Designing a minibinder against a bacterial ribosomal-protein-serine acetyltransferase

The target acetyltransferase has the sequence: MKFSKIETERLILRKFKETDAETFYQYRTNPEVALYQGEMWVNFKIEQAVEFVKEQMDFEPGIPDSWFQIAIELKNTGNLVGDLAIHTLPQDINQAEIGFTLNPSYQNKGFGIEAVRNLLGLIFNVWNRHRVIAITDVRNEPSIKLLDKIGMRKEGHFIKNAWNKGEYTDEYLFALLKEEWK

The starting design, a 92-residue minibinder, has the sequence: MSEELERKVKALYREFVELNDPSEAKRLLKRFFRKHRGEILKNPSEEDRRMFEQMKRNQGDFDEEEVFGLLMLVVFVKRRFKGFYKFRRRRQ

The two are predicted to dock like this:
């Protein structure tokens, strides 16, 4: 499943490029963004961001248990405003988990839902995948609202299943089938 | 994985990523395993054995030969792409 860039109304969904590393590092280490990210981002360094970007430039989605990241570029400025993620599930390559992260400077402008809707079109209509899931902290209201608005079904509530910043927290599982995507 | 086998798996990876159709992907993986089974089955690591058993249990309509082909891609990708992100938990 080779990724090609996708143009939306206001965005370009593209592979990372080397010049993304600094901006990617900055918003991924922003405390507001990190609030619901795993502890692996706590000591995230610019050198790791550079290495990550370089690897993602050569990587393609579809390998079991792999994560693929997609840069979200704003057309009118060329600015990197966030990223999307696709996890090809280890148990079935026809199923994927998605993630999305926006730079705080670009929140509440409809960019997240615009990006995720186009990502789902790629996964379901081009790659013919069976099912997409998203997992989010139950306190992450912006993510929950986005997933609800897209029409993903809340299929699970995992009680205290995730360790995050010194405590166990609950997660919701959302899902959508190819036949439900229109 | 030997240096020679790794070159062959790299070529497999390049073909695999061009395919969107799962049935075509499965056929490609099976052909690769059948062609190179001797090399693939030679001295597998304990980690590779564990991944194979997990994948065999979990990859629904894949047969054993297809799973071996898929395992080679997983091993190659993990060696080639050691990036920080590949093993991270999902976050929104």
């Amino acid at each position: 499943m080779k990724f090609s860039k996708i143009e939306t109304e206001r965005l370009i969904l593209r592979k990372f490029k080397e010049t993304d590393a600094e901006t990617f590092y900055q918003y991924r280490t922003n405390p507001e963004v990190a609030l619901y990210q795993g502890e692996m981002w706590v000591n995230f360094k610019i050198e790791q961001a550079v290495e990550f970007v370089k690897e993602q430039m050569d990587f393609e989605p579809g390998i079991p248990d792999s994560w693929f990241q997609i840069a979200i570029e704003l057309k009118n400025t060329g600015n990197l405003v966030g990223d999307l993620a696709i996890h090809t599930l280890p148990q079935d390559i026809n199923q994927a988990e998605i993630g999305f992260t926006l730079n705080p400077s670009y929140q509440n402008k409809g960019f997240g839902i615009e990006a995720v809707r186009n990502l789902l079109g790629l996964i379901f209509n081009v790659w013919n995948r069976h099912r997409v899931i998203a997992i989010t902290d139950v306190r992450n209201e912006p993510s929950i609202k986005l997933l609800d608005k897209i029409g993903m079904r809340k299929e699970g509530h995992f009680i205290k299943n995730a360790w995050n910043k010194g405590e166990y927290t609950d997660e919701y599982l959302f899902a959508l089938l190819k036949e439900e995507w229109k | 994985m030997s240096e020679e086998l790794e070159r062959k798996v790299k070529a497999l990876y390049r073909e695999f990523v061009e395919l969107n159709d799962p049935s075509e992907a499965k056929r490609l993986l099976k052909r690769f395993f059948r062609k190179h089974r001797g090399e693939i089955l030679k001295n597998p690591s304990e980690e590779d054995r564990r991944m194979f058993e997990q994948m065999k249990r979990n990859q629904g309509d894949f047969d054993e030969e297809e799973v071996f082909g898929l395992l080679m891609l997983v091993v190659f990708v993990k060696r080639r792409f050691k990036g920080f992100y590949k093993f991270r938990r999902r976050r929104q």

The site centers on a target loop running from Phe59 to Pro64, where the binder's first and fourth helices settle around the target's Ile63 and Pro64. The binder also meets the target's N-terminal Met1 and Lys2, and its tail reaches toward the target's Trp67 and Glu97. All structures and effects on binding here are estimates from a prediction model, not measurements. Each trial makes a few swaps in the working design, the best binder so far.

Trial 1 swaps Leu19 to Phe, Asn20 to Asp and Arg80 to Phe. Leu19 makes a backbone hydrogen bond with the target's Met1, Asn20 rests on its Trp127, and Arg80 forms a salt bridge with its Asp58. Against the target, this form is predicted to perform worse than the working design. No reliable bound structure emerges. Phenylalanine cannot keep the salt bridge, which is one plausible cost.

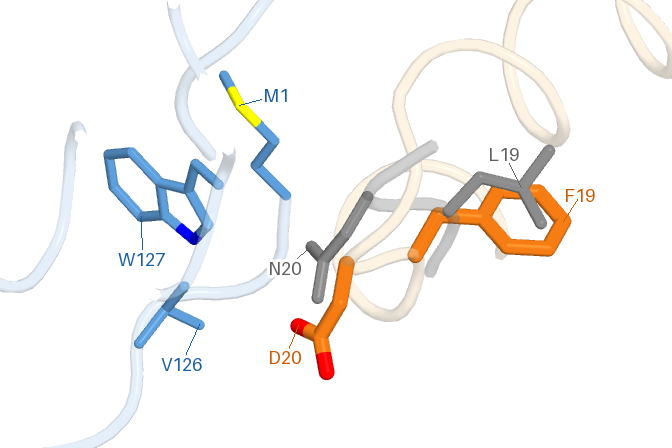
Asn20 to Asp and Leu19 to Phe, overlaid on the earlier pose near target Met1, Val126 and Trp127, with old side chains gray, new ones orange and target residues blue. In every panel, a dashed line is a polar contact in that particular model; the text goes by what most predictions agree on, which may be fewer bonds.

Trial 2 swaps Phe84 to Thr, Arg90 to Lys and Gln92 to Arg. Phe84 grazes the target's Glu55, Arg90 lies on its Trp67 and pairs with its Glu97, and Gln92 bonds to its Ile98 backbone beside Phe100 and Thr136. The predicted effect on binding is an improvement, and this becomes the working design. The binder shifts. Thr84 sits on the target's Phe59 and bonds backbone to backbone with its Trp67, while the binder's Tyr85 gains a hydrogen bond to the target's Pro64 backbone. Lys90 makes only glancing contacts and Arg92 none that persist, so a better seating of the fifth helix may outweigh the loosened tail.

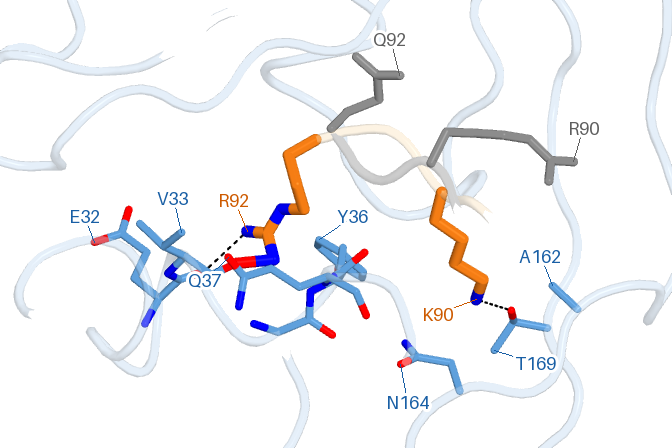
Arg90 to Lys and Gln92 to Arg, with target residues including Tyr36, Ala162 and Asn164.

Trial 3 swaps Glu18 to Phe, Gln59 to Glu and Arg88 to Lys. Glu18 pairs with the target's Lys2, Gln59 bonds to its Pro90 backbone, and Arg88 has no lasting contact. Versus the working design, the variant is predicted to bind far worse. Its placement is uncertain. Phenylalanine removes a charge pair, and Glu59 brings a negative charge toward an already acidic site; either could matter.

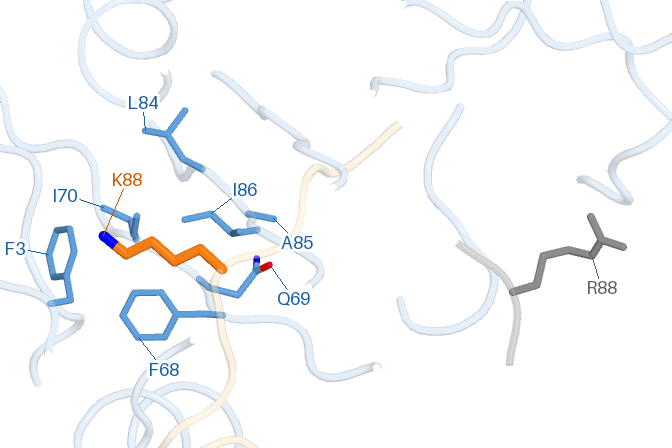
Arg88 to Lys, overlaid on the earlier pose, with target residues including Phe68, Gln69 and Ile70.

Trial 4 swaps Val74 to Ile, Phe81 to Lys and Tyr85 to Trp. Val74 touches the target's Pro64, and Phe81 covers its Glu55, Asp58 and Phe59. Tyr85 bonds to the target's Pro64 backbone and lies along its Asp65 and Ser66. The computed effect on binding is strongly unfavorable. No dependable complex forms in the model. Lysine suits the nearby acids in charge, but probably replaces a flat ring poorly.

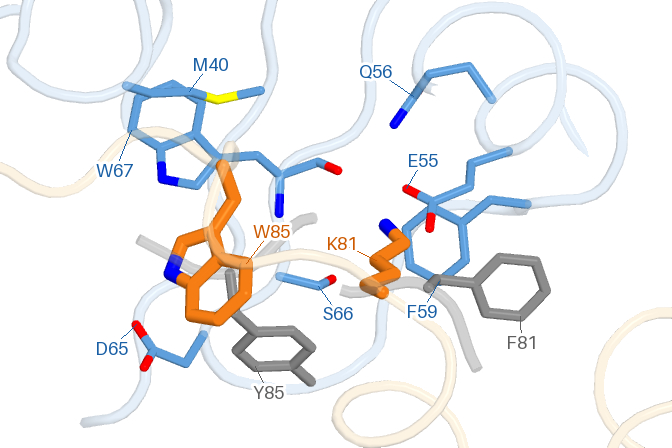
Tyr85 to Trp and Phe81 to Lys, overlaid on the earlier pose, with target residues including Glu55, Phe59 and Asp65.

Trial 5 swaps Glu18 to Asp, Leu73 to Met and Tyr85 to Leu. The original residues meet the target's Lys2, Ile63 and Pro64 to Ser66, respectively. Against the target, this form is expected to perform far worse. The model cannot place it with confidence. A shorter acid may not reach the target's Lys2, and Leu85 lacks a broad aromatic face.

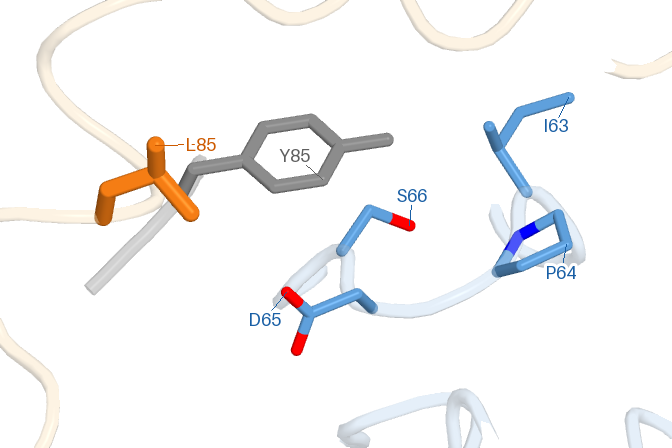
Tyr85 to Leu, with target Ile63, Pro64, Asp65 and Ser66.

Trial 6 swaps Phe16 to Met, Phe62 to Asp and Arg92 to Gln. The phenylalanines rest on the target's Ile63 and Ile93, respectively, while Arg92 is free. The modelled effect on binding is a large reduction. The binding mode is unresolved. Both rings covered hydrophobic side chains, and a charged aspartate seems an especially poor partner for isoleucine.

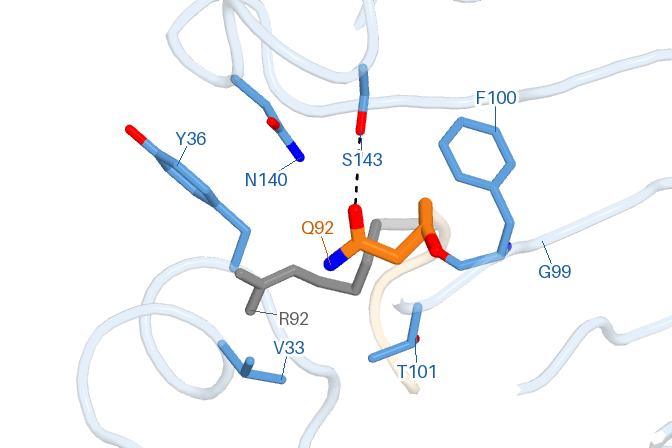
Arg92 to Gln, with target residues including Tyr36, Phe100 and Thr101.

Trial 7 swaps Tyr13 to Phe, Leu19 to Phe and Arg92 to Leu. Tyr13 bonds to the target's Glu60 backbone and leans on its Ile63, Leu19 holds its Met1 through the backbone, and Arg92 has no regular partner. Versus the working design, predicted binding is far worse. No trustworthy pose appears. Phe13 keeps the ring but drops the hydroxyl, so a lost hydrogen bond is a candidate cause.

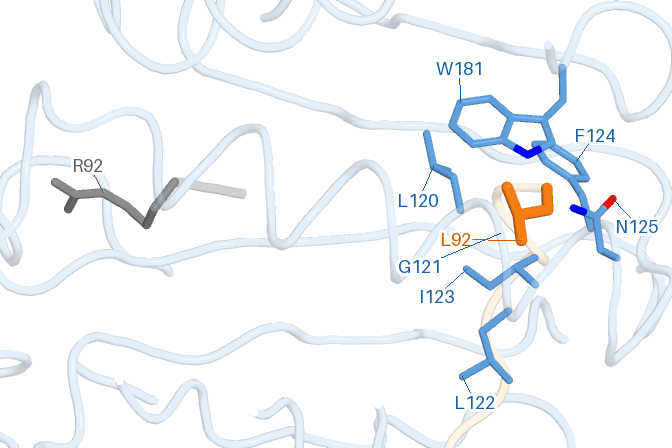
Arg92 to Leu, overlaid on the earlier pose, with target residues including Phe124, Asn125 and Trp181.

Trial 8 swaps Asn20 to Ile and Thr84 to Ile. Asn20 now just brushes the target's Met1 and Lys2, and Thr84 engages its Phe59 and Trp67. The predicted effect on binding is strongly unfavorable. The complex is poorly defined. Both swaps replace small polar side chains with larger hydrophobic ones, which may crowd the interface or disturb the binder's local shape.

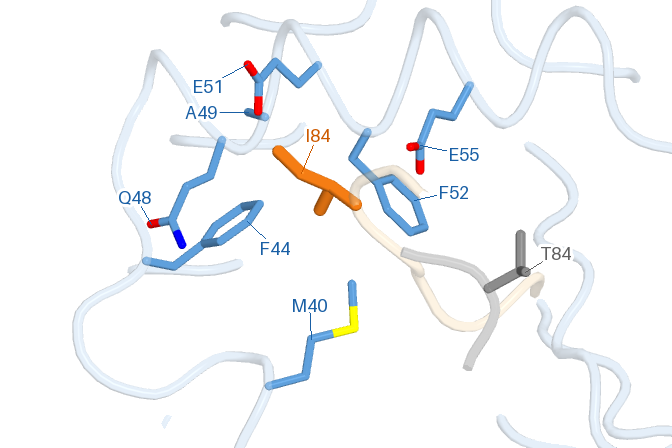
Thr84 to Ile, overlaid on the earlier pose, with target residues including Met40, Phe52 and Glu55.

Trial 9 swaps Phe62 to Leu, Val77 to Ile and Phe81 to Leu. Phe62 meets the target's Ile93, Val77 its Phe59 and Ile63, and Phe81 the patch from Glu55 to Phe59. Against the target, this form is predicted to perform far worse. It finds no convincing placement. All three positions stay hydrophobic, which suggests that shape matters too.

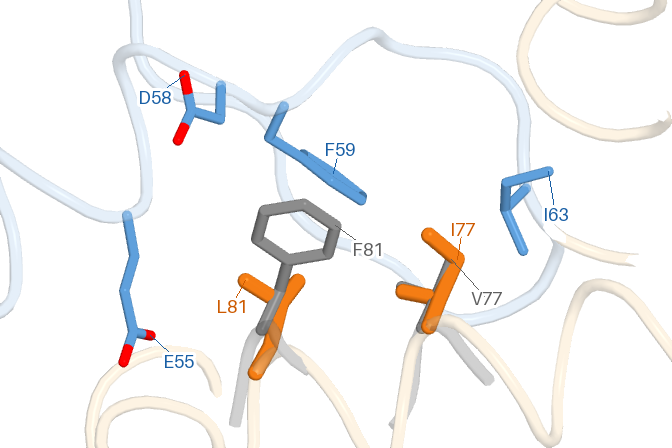
Phe81 to Leu and Val77 to Ile, with target Glu55, Asp58, Phe59 and Ile63.

Trial 10 swaps Asn20 to Thr, Phe81 to Glu and Arg89 to Ile. Asn20 skims the target's N-terminus, Phe81 lies over its Glu55, Asp58 and Phe59, and Arg89 rests on its Trp67. The expected effect on binding is a steep reduction. The bound arrangement is uncertain. Glu81 removes the ring and would put a negative charge beside target acids, a likely penalty.

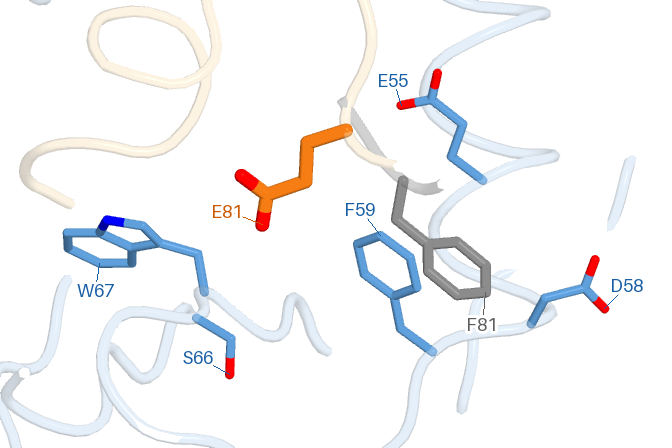
Phe81 to Glu, with target residues including Glu55, Asp58 and Phe59.

Trial 11 swaps Tyr13 to Ile, Gly83 to Glu and Arg92 to Lys. Tyr13 holds the target's Glu60 and Ile63, the Gly83 backbone bonds to its Glu55, and Arg92 remains unattached. Versus the working design, the variant is computed to bind far worse. The model settles on no firm pose. Ile13 lacks both ring and hydroxyl, and Glu83 may repel the target's Glu55.

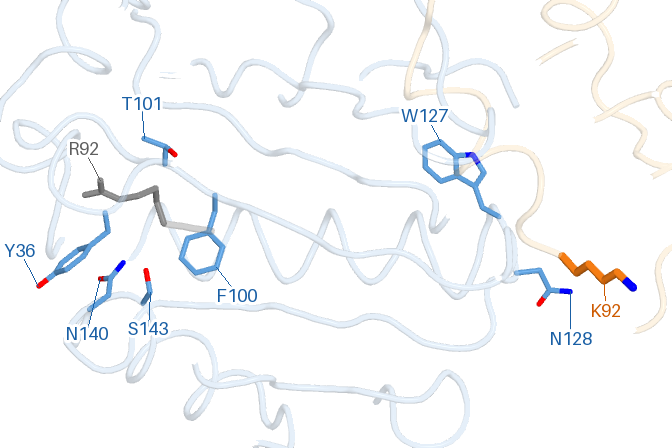
Arg92 to Lys, overlaid on the earlier pose, with target residues including Tyr36, Phe100 and Thr101.

Trial 12 swaps Val74 to Ala, Thr84 to Val and Tyr85 to Trp. Val74 touches the target's Pro64, Thr84 its Phe59 and Trp67, and Tyr85 its Pro64 to Ser66. The predicted effect on binding is about nil, so the working design stays. Val84, close to threonine in shape, keeps the same contacts. Ala74 hardly reaches the target, and Trp85 lies on the target's Asp65 without the old hydrogen bond. The binder's Met55 picks up the target's Pro64, while its Gln59 lets go of the target's Pro90. Gains and losses may cancel.

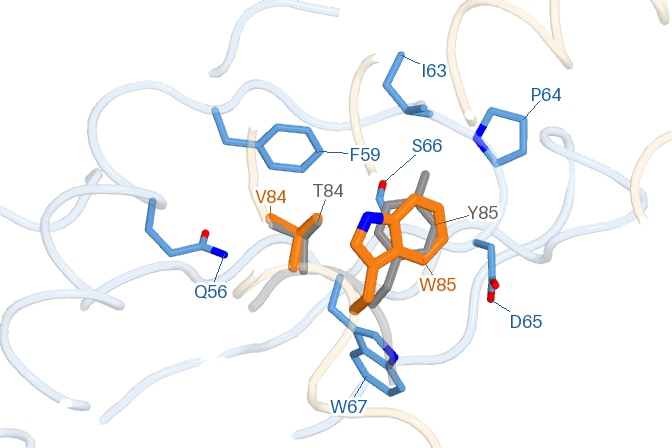
Thr84 to Val and Tyr85 to Trp, with target residues including Phe59, Asp65 and Trp67.

Trial 13 swaps Tyr13 to Phe and Lys86 to Gln. Tyr13 grips the target's Glu60 backbone and Ile63, and Lys86 lies against its Met40. Against the target, this form is modelled to perform far worse. Its position cannot be trusted. Suspicion again falls on the missing hydroxyl, though losing a positive charge could contribute.

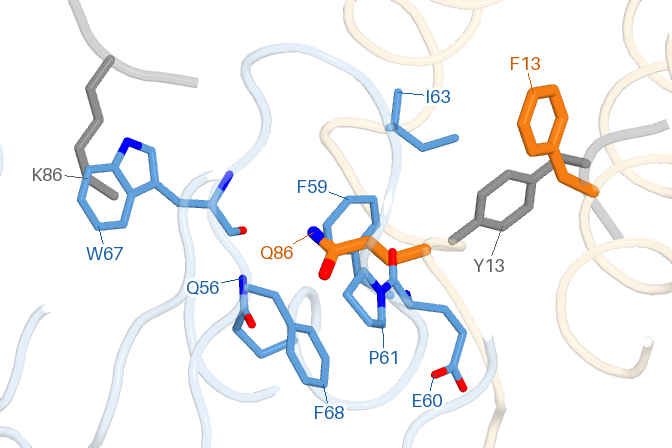
Tyr13 to Phe and Lys86 to Gln, overlaid on the earlier pose, with target residues including Glu60, Ile63 and Trp67.

Trial 14 swaps Gly83 to Ala and Tyr85 to Trp. Gly83 offers only a backbone bond to the target's Glu55, and Tyr85 lines its Pro64 to Ser66. The predicted effect on binding is a large improvement, and both swaps are carried forward. The binder shifts again. Ala83 keeps its bond and adds contact with the target's Glu51, while Trp85 covers the target's Asp65 and Ser66. Thr84 trades its backbone bond with the target's Trp67 for hydrogen bonds to its Glu55, and Gln59 gains one to the target's Ile93 backbone. Alanine favors helix more than glycine does and may steady this segment. Trp85 also appeared in trials 4 and 12, so its value seems to depend on the accompanying swaps.

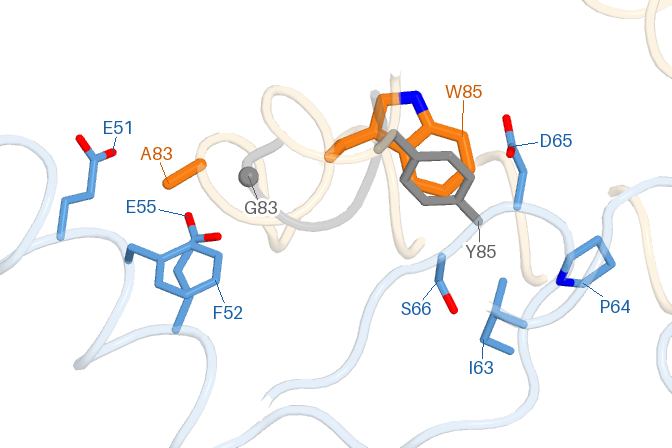
Tyr85 to Trp and Gly83 to Ala, with target residues including Glu51, Glu55, Asp65 and Ser66.

Trial 15 swaps Phe16 to Leu, Arg80 to Met and Phe81 to Leu. Phe16 rests on the target's Ile63, Arg80 pairs with its Asp58, and Phe81 covers its Glu55, Asp58 and Phe59. Versus the working design, the variant is expected to bind far worse. No credible complex results. Two rings and a salt bridge go at once, and any of these losses could be responsible.

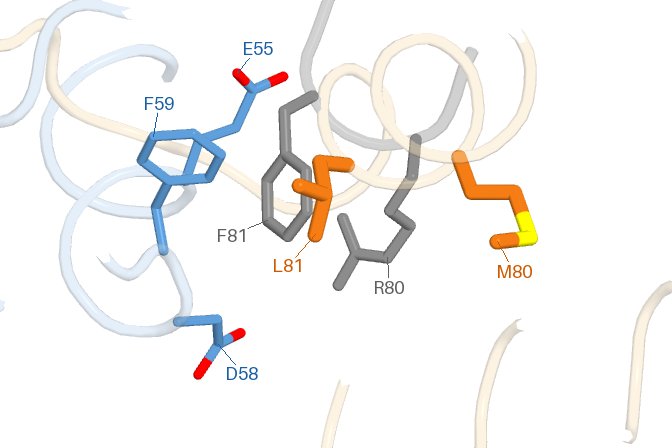
Phe81 to Leu and Arg80 to Met, overlaid on the earlier pose near target Glu55, Asp58 and Phe59.

Trial 16 swaps Tyr13 to Phe, Phe16 to His and Arg88 to Lys. Both rings touch the target's Ile63, and Tyr13 also bonds to its Glu60 backbone. Arg88 now lies on the target's Trp67 and forms a salt bridge with its Asp65. The computed effect on binding is strongly unfavorable. The pose is left in doubt. The swaps probably weaken the cover over the target's loop, and lysine keeps the charge without arginine's flat end.

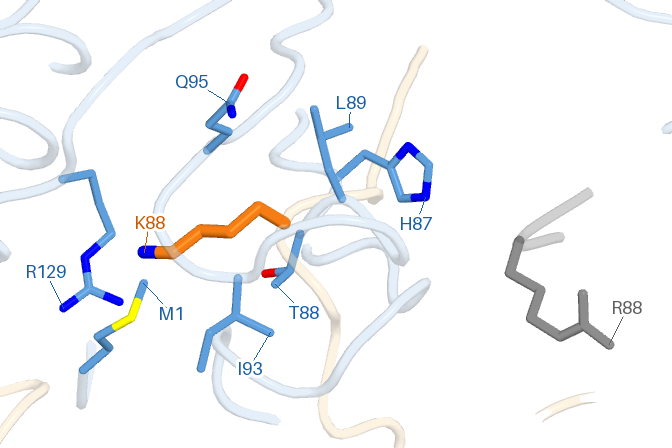
Arg88 to Lys, overlaid on the earlier pose, with target residues including His87, Leu89 and Ile93.

Trial 17 swaps Phe16 to Tyr, Pro22 to Val and Ala25 to Met. Phe16 sits on the target's Ile63, Pro22 grazes its Asn94 and Arg129, and Ala25 makes no sustained contact. Against the target, this form is predicted to perform better, and it becomes the working design. Tyr16 keeps the old contact and adds packing and a hydrogen bond at the target's Gly62 backbone. Val22 meets the target's Ile93 and Asn94, and Met25 reaches its Met1. Each swap adds contact, so the gain may be shared.

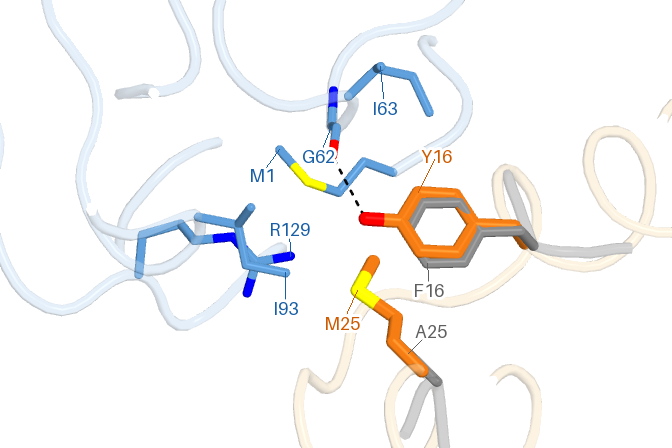
Phe16 to Tyr and Ala25 to Met, with target residues including Met1, Gly62 and Ile63.

Trial 18 swaps Gln59 to Met, Lys82 to Pro and Ala83 to Tyr. Gln59 bonds to the backbone of the target's Pro90 and Ile93. Lys82 and Ala83 bond through their backbones to its Glu55, and Ala83 also touches its Glu51. The predicted effect on binding is an improvement, and the swaps are kept. Tyr83 retains its bond and spreads over the target's Gln48, Glu51, Phe52 and Glu55, while Pro82 rests on that same Glu55. Met59 moves onto the target's Pro64, which the binder's Val74 leaves. Broader packing plausibly outweighs the lost hydrogen bonds.

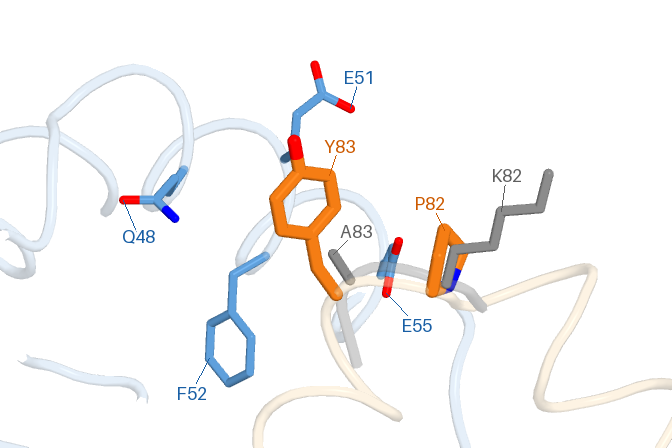
Ala83 to Tyr and Lys82 to Pro, with target Gln48, Glu51, Phe52 and Glu55.

The trial 18 design is the best overall and is predicted to bind far better than the start, with a confidently modelled interface. It combines the swaps of trials 2, 14, 17 and 18.

Its sequence is: MSEELERKVKALYREYVELNDVSEMKRLLKRFFRKHRGEILKNPSEEDRRMFEQMKRNMGDFDEEEVFGLLMLVVFVKRRFPYTWKFRRKRR

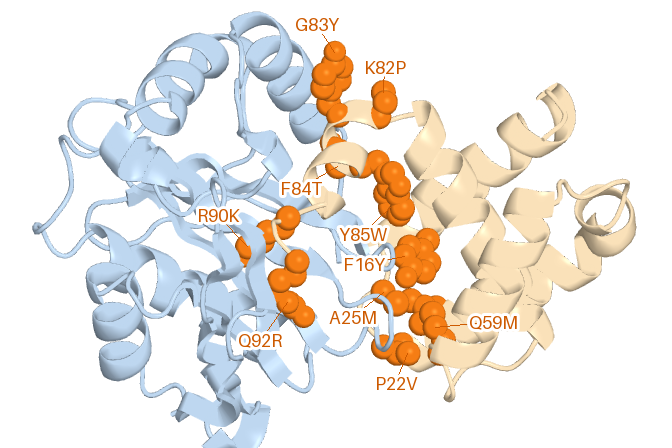
The final complex, with the target pale blue, the binder pale orange and side chains that differ from the start as orange spheres.

The predictions favor a close hydrophobic cover over the target's Phe59, Ile63 and Pro64, supplied by the binder's Tyr13, Tyr16, Met59, Leu70, Leu73, Val77 and Phe81. Tyrosine suits positions 13 and 16 because it can both pack and bond to the target loop's backbone. Nearby, the binder's Phe62 and Val22 cover the target's Ile93, and residues 17 to 20 and Met25 hold the target's N-terminus.

Along the fifth helix, the predictions favor aromatic side chains at 83 and 85 with a small one, such as threonine, between them. The binder's Phe87 lies against the target's Met40, Trp41, Phe44 and Phe52. Its Glu18, Arg80 and Arg88 complement the charges of the target's Lys2, Asp58 and Asp65, respectively, while the end of its tail appears to contribute little.

The predictions disfavor removing the hydroxyl at binder position 13, losing the rings at 62 and 81, using methionine, leucine or histidine at 16, and placing acids at 59, 62, 81 or 83. Every swap was tested in company, so these are patterns across variants, and no single swap's effect is established.